The target is an archaeal lactoylglutathione lyase.

Target sequence: MYFEEEDLDSFLKKLKEMNSIEYVHELKEQPWGQRVIRFYDPDMHIIEVGEPMESVVKRLLSEGLPVEETSKRTLMPEEFVRQFL

Starting nanobody, numbered sequentially along the chain: DVQLQESGGGSVQAGGSLTLSCTASGLTSYFYTMGWYRQAPGKERELIATIISPRTIYYKDSVQGRFIITRDNTGDNTKSTVTLQMNRLKPEDTAVYYCNTAVFPLGKITWGQGTRVTVSS

Backbone model:
Amino acid sequence: MYFEEEDLDSFLKKLKEMNSIEYVHELKEQPWGQRVIRFYDPDMHIIEVGEPMESVVKRLLSEGLPVEETSKRTLMPEEFVRQFL
Amino acid sequence: DVQLQESGGGSVQAGGSLTLSCTASGLTSYFYTMGWYRQAPGKERELIATIISPRTIYYKDSVQGRFIITRDNTGDNTKSTVTLQMNRLKPEDTAVYYCNTAVFPLGKITWGQGTRVTVSS
Repeated sequence: MYFEEEDLDSFLKKLKEMNSIEYVHELKEQPWGQRVIRFYDPDMHIIEVGEPMESVVKRLLSEGLPVEETSKRTLMPEEFVRQFL
Repeated sequence: DVQLQESGGGSVQAGGSLTLSCTASGLTSYFYTMGWYRQAPGKERELIATIISPRTIYYKDSVQGRFIITRDNTGDNTKSTVTLQMNRLKPEDTAVYYCNTAVFPLGKITWGQGTRVTVSS
């Protein structure tokens, strides 16, 4: 299952307080620039929680990547990326 | 490998409606985009609508309010179907419509073969 969370640091902190969570990995930045947490539910299904791609695009643009390079890294259409200039 | 199968194109009079469908198979993740582009003769391919994430949908301004994109996962995480409901069609909507998907773990964009839509006056 895949979900989005604006504040992954706070989300991970809450998960750690549960003490029963088995992780695939904690917070990790993917090659496409998205920070993601992956862990197991009680039935051993993988749950993936990532930051919204709008946040990733905004961050890359603010760091100075041009629209074309931001689009290429995130796999987001250039038209979508331009919305955040 | 991800594969896309498109359907639903055809001819319709201005003011009519069509529904396009695209089924992606071979998905290996729940995280992917699916969307529609179109290309009219002599024009560049343009983005029409795409589902970016569960909560974020992009529409080109000229189709917003007329076109509706939805995604339906039919209980199998290896397949997904996206539909484009096209209402109040205009002659300027005449084009070949292409489905695509970006599958983030694979770093790969896959395109469909295209389906033709013709809107006559």

Every structure and binding outcome here is a prediction from modeling, not a measurement.

The first round gives the nanobody alanine in place of Ser53 in CDR2 and leucine in place of Gly107 in CDR3. The variant shows far poorer predicted binding. Ser53 had hydrogen-bonded to the target's Glu4, which alanine's side chain cannot do, while Gly107 only grazed the target's Leu75. No reliable pose emerges to suggest which replacement matters, and the starting sequence remains the working design.

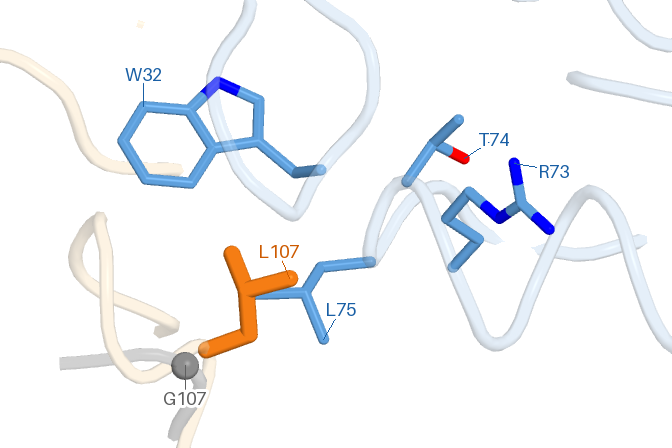
Leucine in place of Gly107, overlaid on the earlier pose near target Trp32 and Leu75, with the old side chain gray, the new one orange and target residues blue. The close-ups each come from a single predicted structure, whose polar contacts are dashed; the discussion ignores those that don't recur across predictions.

Next come serine in place of Thr56, leucine in place of Phe104, and arginine in place of both Pro105 and Gly107. Together they are predicted to favor complex formation strongly, and all four enter the working design. Ser56 keeps threonine's hydrogen bond to the target's Glu54 but gives up its packing. Leu104 stays against the target's Trp32, Leu75 and Met76, trading Thr74 for Met53.

Like proline, Arg105 rests on the target's Trp32, and it adds a hydrogen bond to Gln30 and a salt bridge to Glu48, though it lies near the like-charged Arg38. Arg107 hydrogen-bonds to the target backbone at Lys72 and Arg73. The longer polar reach may help, but no single replacement can take the credit.

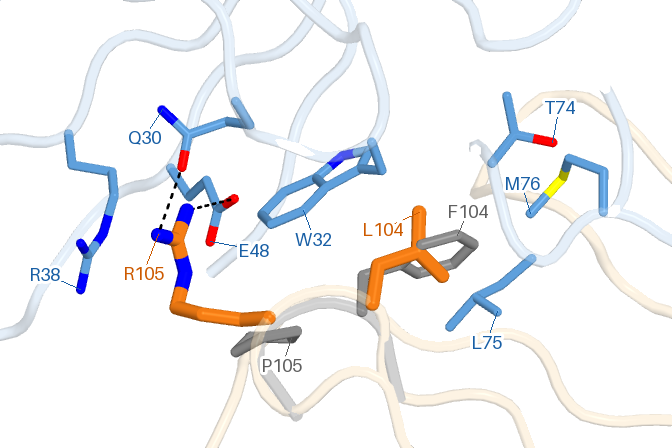
Leucine in place of Phe104 and arginine in place of Pro105, with target Trp32, Glu48, Leu75 and Met76.

With methionine in place of Phe31 in CDR1 and alanine in place of Ile52 in CDR2, the nanobody is predicted to bind less favorably than the working design. Met31 keeps the target's Tyr2 and exchanges Met53 for Trp32 and Gln34. Ala52 touches the target's Met53 and Met76 but no longer reaches Phe80, so it may underfill this hydrophobic patch. Neither replacement is kept.

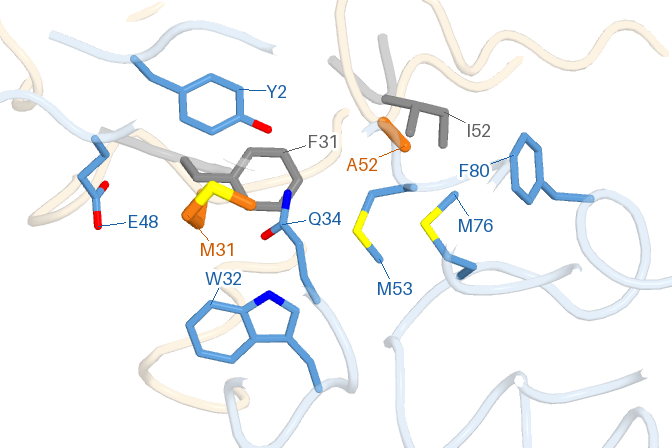
Methionine in place of Phe31 and alanine in place of Ile52, with target Tyr2, Met53, Met76 and Phe80.

The following round puts leucine in place of Tyr30, tyrosine in place of Thr33, isoleucine in place of Leu104 and threonine in place of Arg105. Modeling suggests the binder loses affinity, so the set is dropped. Tyr33 gains packing on the target's Leu75, Met76 and Pro77, plus a backbone hydrogen bond. However, Leu30 lets go of the target's Met1 and Tyr2, Ile104 loses Met53, and Thr105 holds only Trp32. These scattered losses may outweigh the gain.

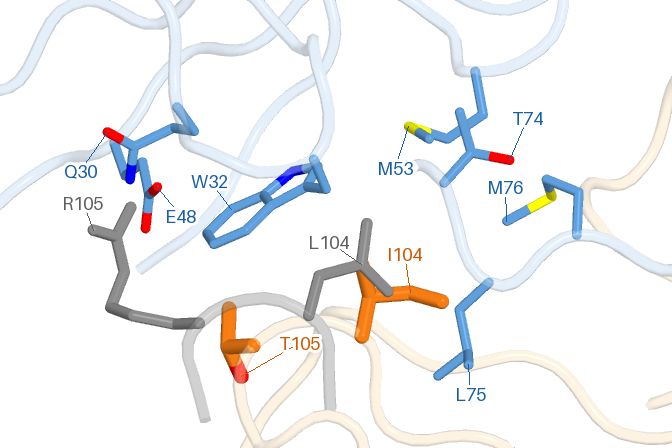
Isoleucine in place of Leu104 and threonine in place of Arg105, with target Trp32, Glu48 and Met53.

Another variant carries phenylalanine in place of Tyr30, asparagine in place of Ile52, histidine in place of Ser53 and tyrosine in place of Arg107. It shows much poorer predicted binding and is set aside. With no dependable pose, only the old contacts offer clues: Ile52 lay on the target's hydrophobic Met76 and Phe80, an unlikely home for asparagine, while Ser53 and Arg107 both supplied hydrogen bonds.

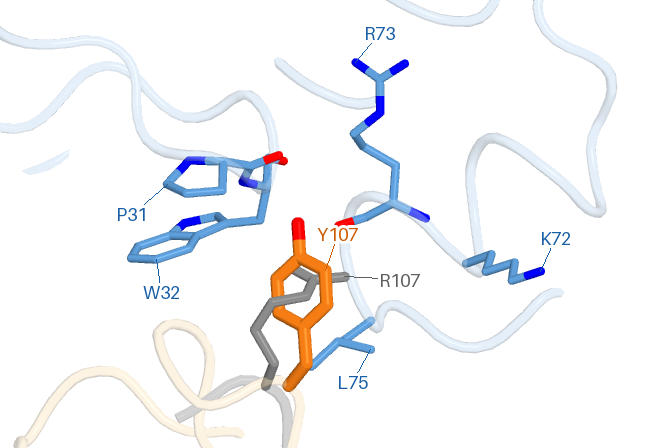
Tyrosine in place of Arg107, overlaid on the earlier pose near target Lys72, Arg73 and Leu75.

Leucine in place of Ile52, on its own, is predicted to disfavor complex formation. It keeps the target's Met76 and Phe80 and even adds Pro77, so lost contacts are not the explanation. Isoleucine's branching close to the backbone may suit the site better, and it stays.

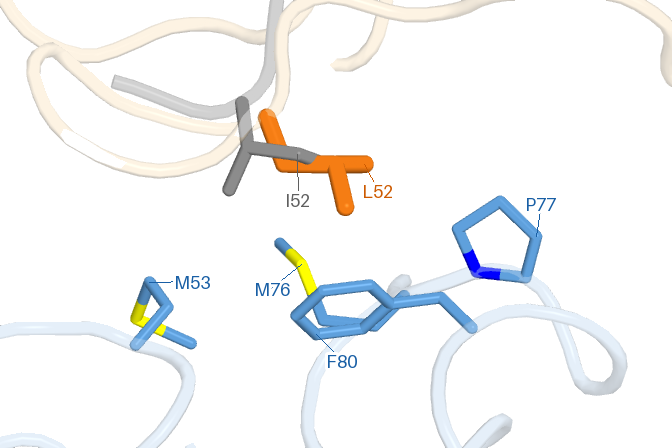
Leucine in place of Ile52, with target Met76, Pro77 and Phe80.

Given methionine in place of Tyr30 and valine in place of Leu104, the nanobody is expected from simulations to bind about as favorably as the working design. Met30 only brushes the target's Tyr2, and the shorter Val104 retains just Trp32. New contacts may compensate, as the binder's Ser29 engages the target's Met1 and its Phe31 reaches Met76. The working design stands.

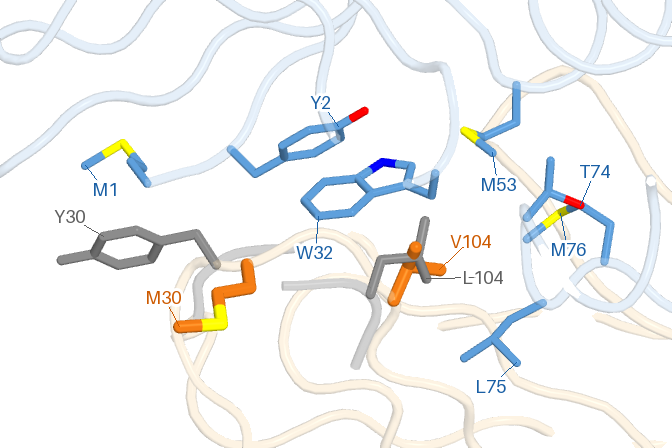
Valine in place of Leu104 and methionine in place of Tyr30, with target Met1, Tyr2, Trp32 and Met76.

With serine in place of Val103 and isoleucine in place of Arg105, modeling suggests a large loss of affinity. Position 103 makes only glancing contact with the target's Leu75 either way. Ile105 keeps the target's Trp32 but cannot bond with Gln30 or Glu48. A hydrophobic side chain may sit poorly beside these polar groups, or Val103 may have supported the loop. Both replacements are discarded.

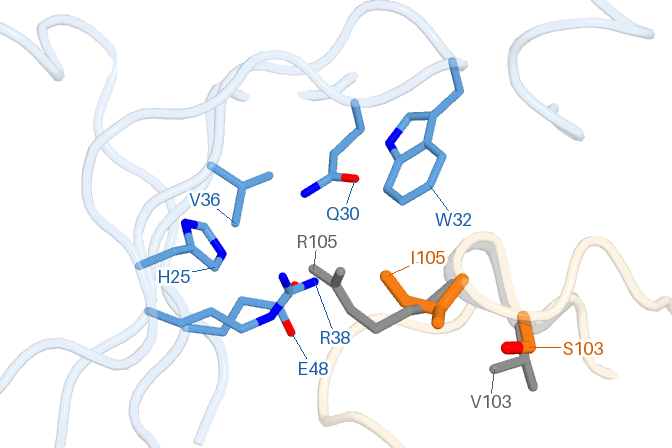
Isoleucine in place of Arg105 and serine in place of Val103, with target Gln30, Trp32 and Glu48.

The variant with leucine in place of Ser56 shows far poorer predicted binding. Leucine lies against the target's Glu54 and Phe80 but lacks the hydroxyl that let both serine and threonine hydrogen-bond to Glu54. The binder's Ser53 also loses its bond to Glu4, and its Tyr30 leaves Met1 and Tyr2. A small hydrogen-bond donor seems to fit best, and Ser56 remains.

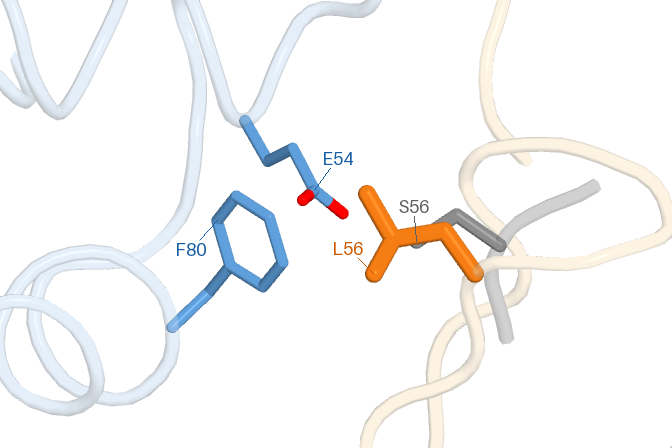
Leucine in place of Ser56, with target Glu54 and Phe80.

Proline in place of Phe31 is predicted to favor complex formation, and it joins the working design. Phenylalanine touched the target's Tyr2 and Met53, whereas proline meets Tyr2, Trp32 and Gln34. Methionine reached the same residues, so proline's advantage may lie in stiffening CDR1, although methionine was never tried alone.

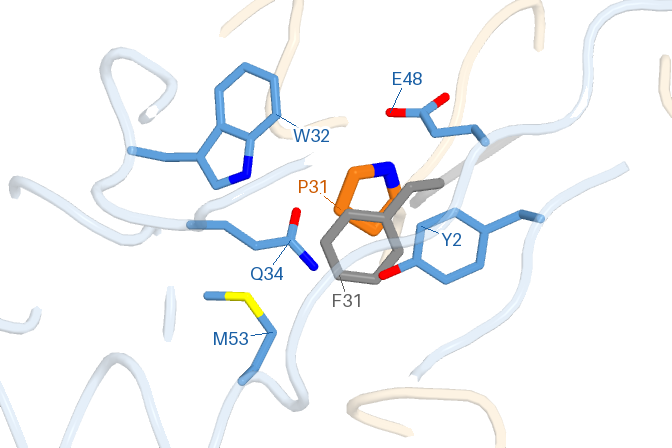
Proline in place of Phe31, with target Tyr2, Trp32, Gln34 and Met53.

With phenylalanine back in place of Leu104, the nanobody is predicted to bind less favorably than the working design. Both side chains touch the target's Trp32, Met53, Leu75 and Met76. The difference may be shape, with leucine settling among them more easily than a flat ring. Leu104 is retained.

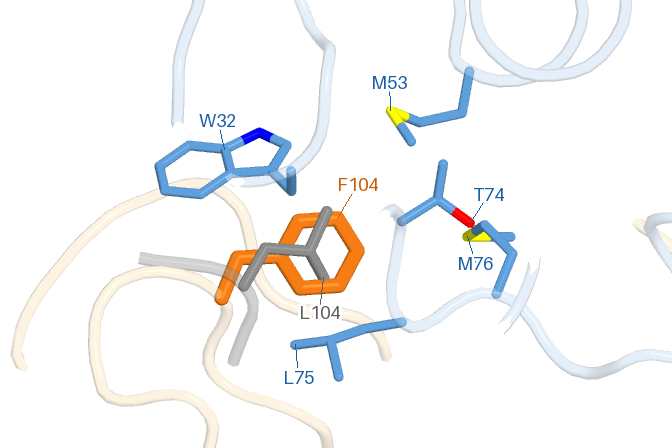
Phenylalanine in place of Leu104, with target Trp32, Met53, Leu75 and Met76.

On receiving tyrosine in place of Arg55 in CDR2, the binder loses much of its modeled affinity. Arginine had no lasting contact with the target. Tyrosine finds the target's Met1, but the nanobody adopts a different pose, presumably a less favorable one. Arg55 stays.

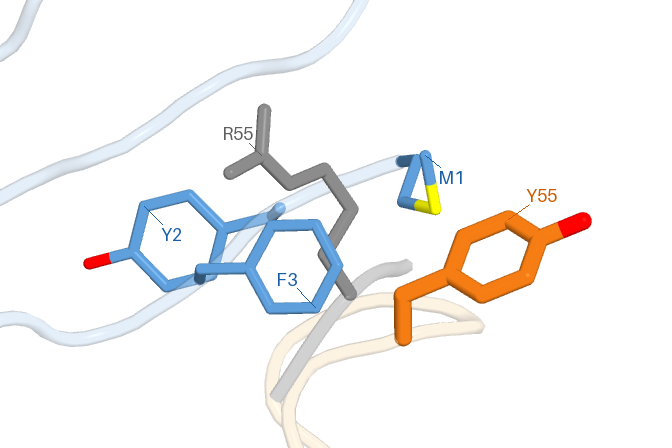
Tyrosine in place of Arg55 near target Met1, Tyr2 and Phe3, with the old binder overlaid on the new pose.

The variant with tyrosine in place of Leu104 shows much poorer predicted binding and is dropped. Tyrosine touches the same target residues as leucine, while the binder's Pro54 slips off Glu4. It fares worse than phenylalanine did, plausibly because it brings an unpartnered hydroxyl as well as a ring into hydrophobic surroundings.

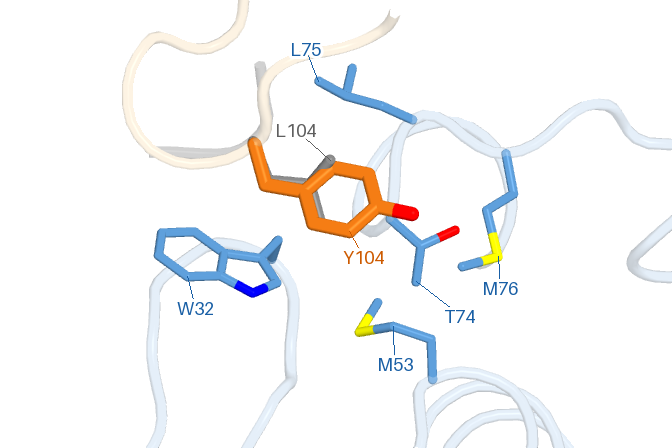
Tyrosine in place of Leu104, with target Trp32, Met53, Leu75 and Met76.

Glycine in place of Thr28 and isoleucine in place of Pro54 are together predicted to favor complex formation, and both are carried forward. Position 28 has no persistent target contact before or after, and Ile54 lies on the target's Tyr2 and Glu4 just as proline did. Snugger packing or freer loops could be responsible, but the contacts do not say.

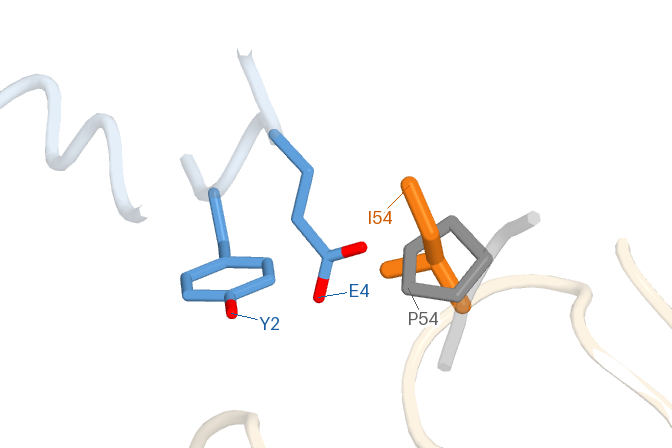
Isoleucine in place of Pro54, with target Tyr2 and Glu4.

With lysine in place of Pro31, the nanobody is expected from simulations to bind less favorably than the working design. Lysine keeps the target's Tyr2 and gains a hydrogen bond to Gln34 and a salt bridge to Glu48. It gives up Trp32 and Met53, which proline touches in the working design, and the binder's Leu104 loses Met53 and Thr74. The polar gains apparently do not repay the lost packing and rigidity, so proline remains.

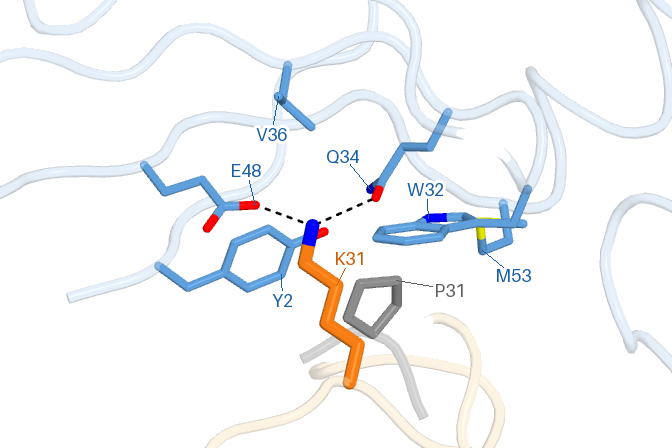
Lysine in place of Pro31, with target Trp32, Gln34, Glu48 and Met53.

Modeling suggests that phenylalanine in place of Thr33 costs the binder a great deal of affinity. The ring adds the target's Met53 to threonine's contact with Met76, but the binder's Pro31 loses Trp32 and Met53, and its Tyr30 loses Tyr2. A bulky residue here may dislodge the rest of CDR1, which would also fit the earlier tyrosine variant. Thr33 is kept.

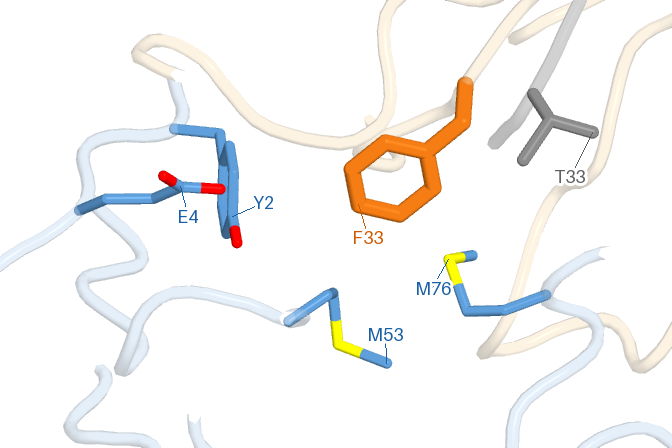
Phenylalanine in place of Thr33, with target Tyr2, Met53 and Met76.

The variant with glutamate in place of Arg105 shows essentially unchanged predicted binding. Reversing the charge removes the salt bridge to the target's Glu48, while packing on Trp32 survives. The bridge therefore looks dispensable, and its loss alone is unlikely to explain the earlier threonine and isoleucine variants. With nothing gained, Arg105 stays.

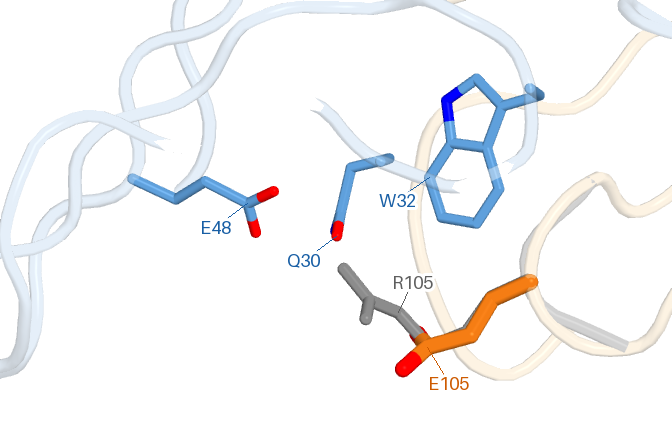
Glutamate in place of Arg105, with target Gln30, Trp32 and Glu48.

Phenylalanine in place of Tyr30, paired with serine in place of Tyr58 in CDR2, is predicted to disfavor complex formation strongly. Tyr30 had rested on the target's Tyr2, and Tyr58 had covered Glu79, Phe80 and Gln83 along a target helix. Losing that broad ring is a plausible cause, but no trustworthy pose emerges and neither replacement is tested alone. Both are dropped.

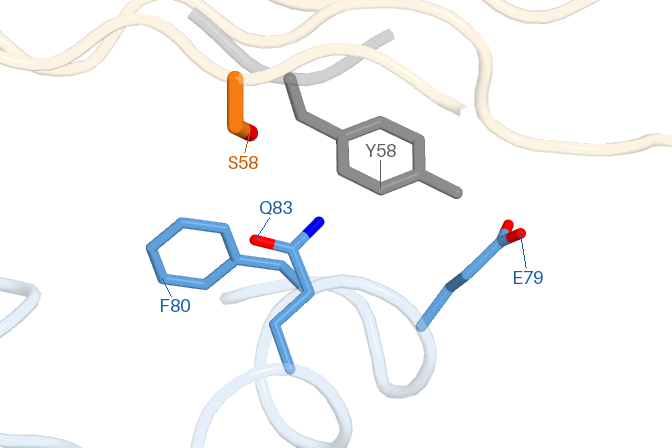
Serine in place of Tyr58, with target Glu79, Phe80 and Gln83.

The best design overall has a confidently modeled interface and is predicted to bind far better than the start. It carries Gly28, Pro31, Ile54, Ser56, Leu104, Arg105 and Arg107.

Final sequence: DVQLQESGGGSVQAGGSLTLSCTASGLGSYPYTMGWYRQAPGKERELIATIISIRSIYYKDSVQGRFIITRDNTGDNTKSTVTLQMNRLKPEDTAVYYCNTAVLRLRKITWGQGTRVTVSS

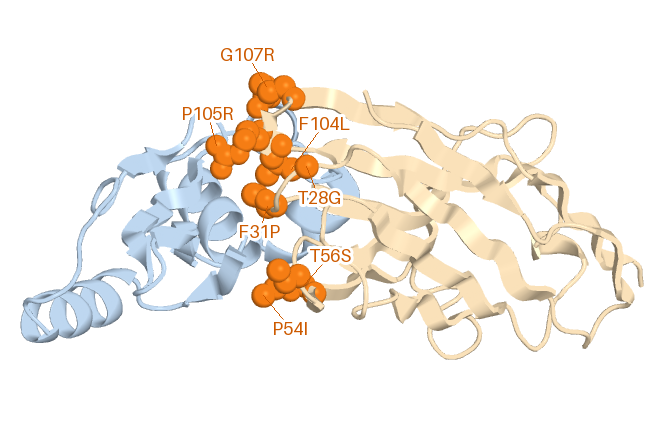
The final complex, with the target pale blue, the binder pale orange and side chains that differ from the start as orange spheres.

Against this target, the predictions favor well-fitted hydrophobic side chains around its Trp32, Met53, Leu75, Met76 and Phe80: on the binder, leucine at 104, isoleucine at 52 and compact, rigid proline at 31. The best design extends this packing with Tyr30 and Ile54 on the target's Tyr2, and with Tyr58 and framework Leu47 around its Glu79.

On the polar side, the models favor a small hydroxyl at binder position 56 for the target's Glu54. They also support keeping Ser53 for Glu4 and Arg107 for the backbone at Lys72 and Arg73, though neither was changed alone. Binder position 105 rests on the target's Trp32 and accepts a long side chain of either charge.

The predictions argue against aromatic rings at binder positions 33 and 104, tyrosine at 55, leucine at 52 or 56, and lysine at 31. An added contact seems to be of little use here when it disturbs the packing of neighboring residues.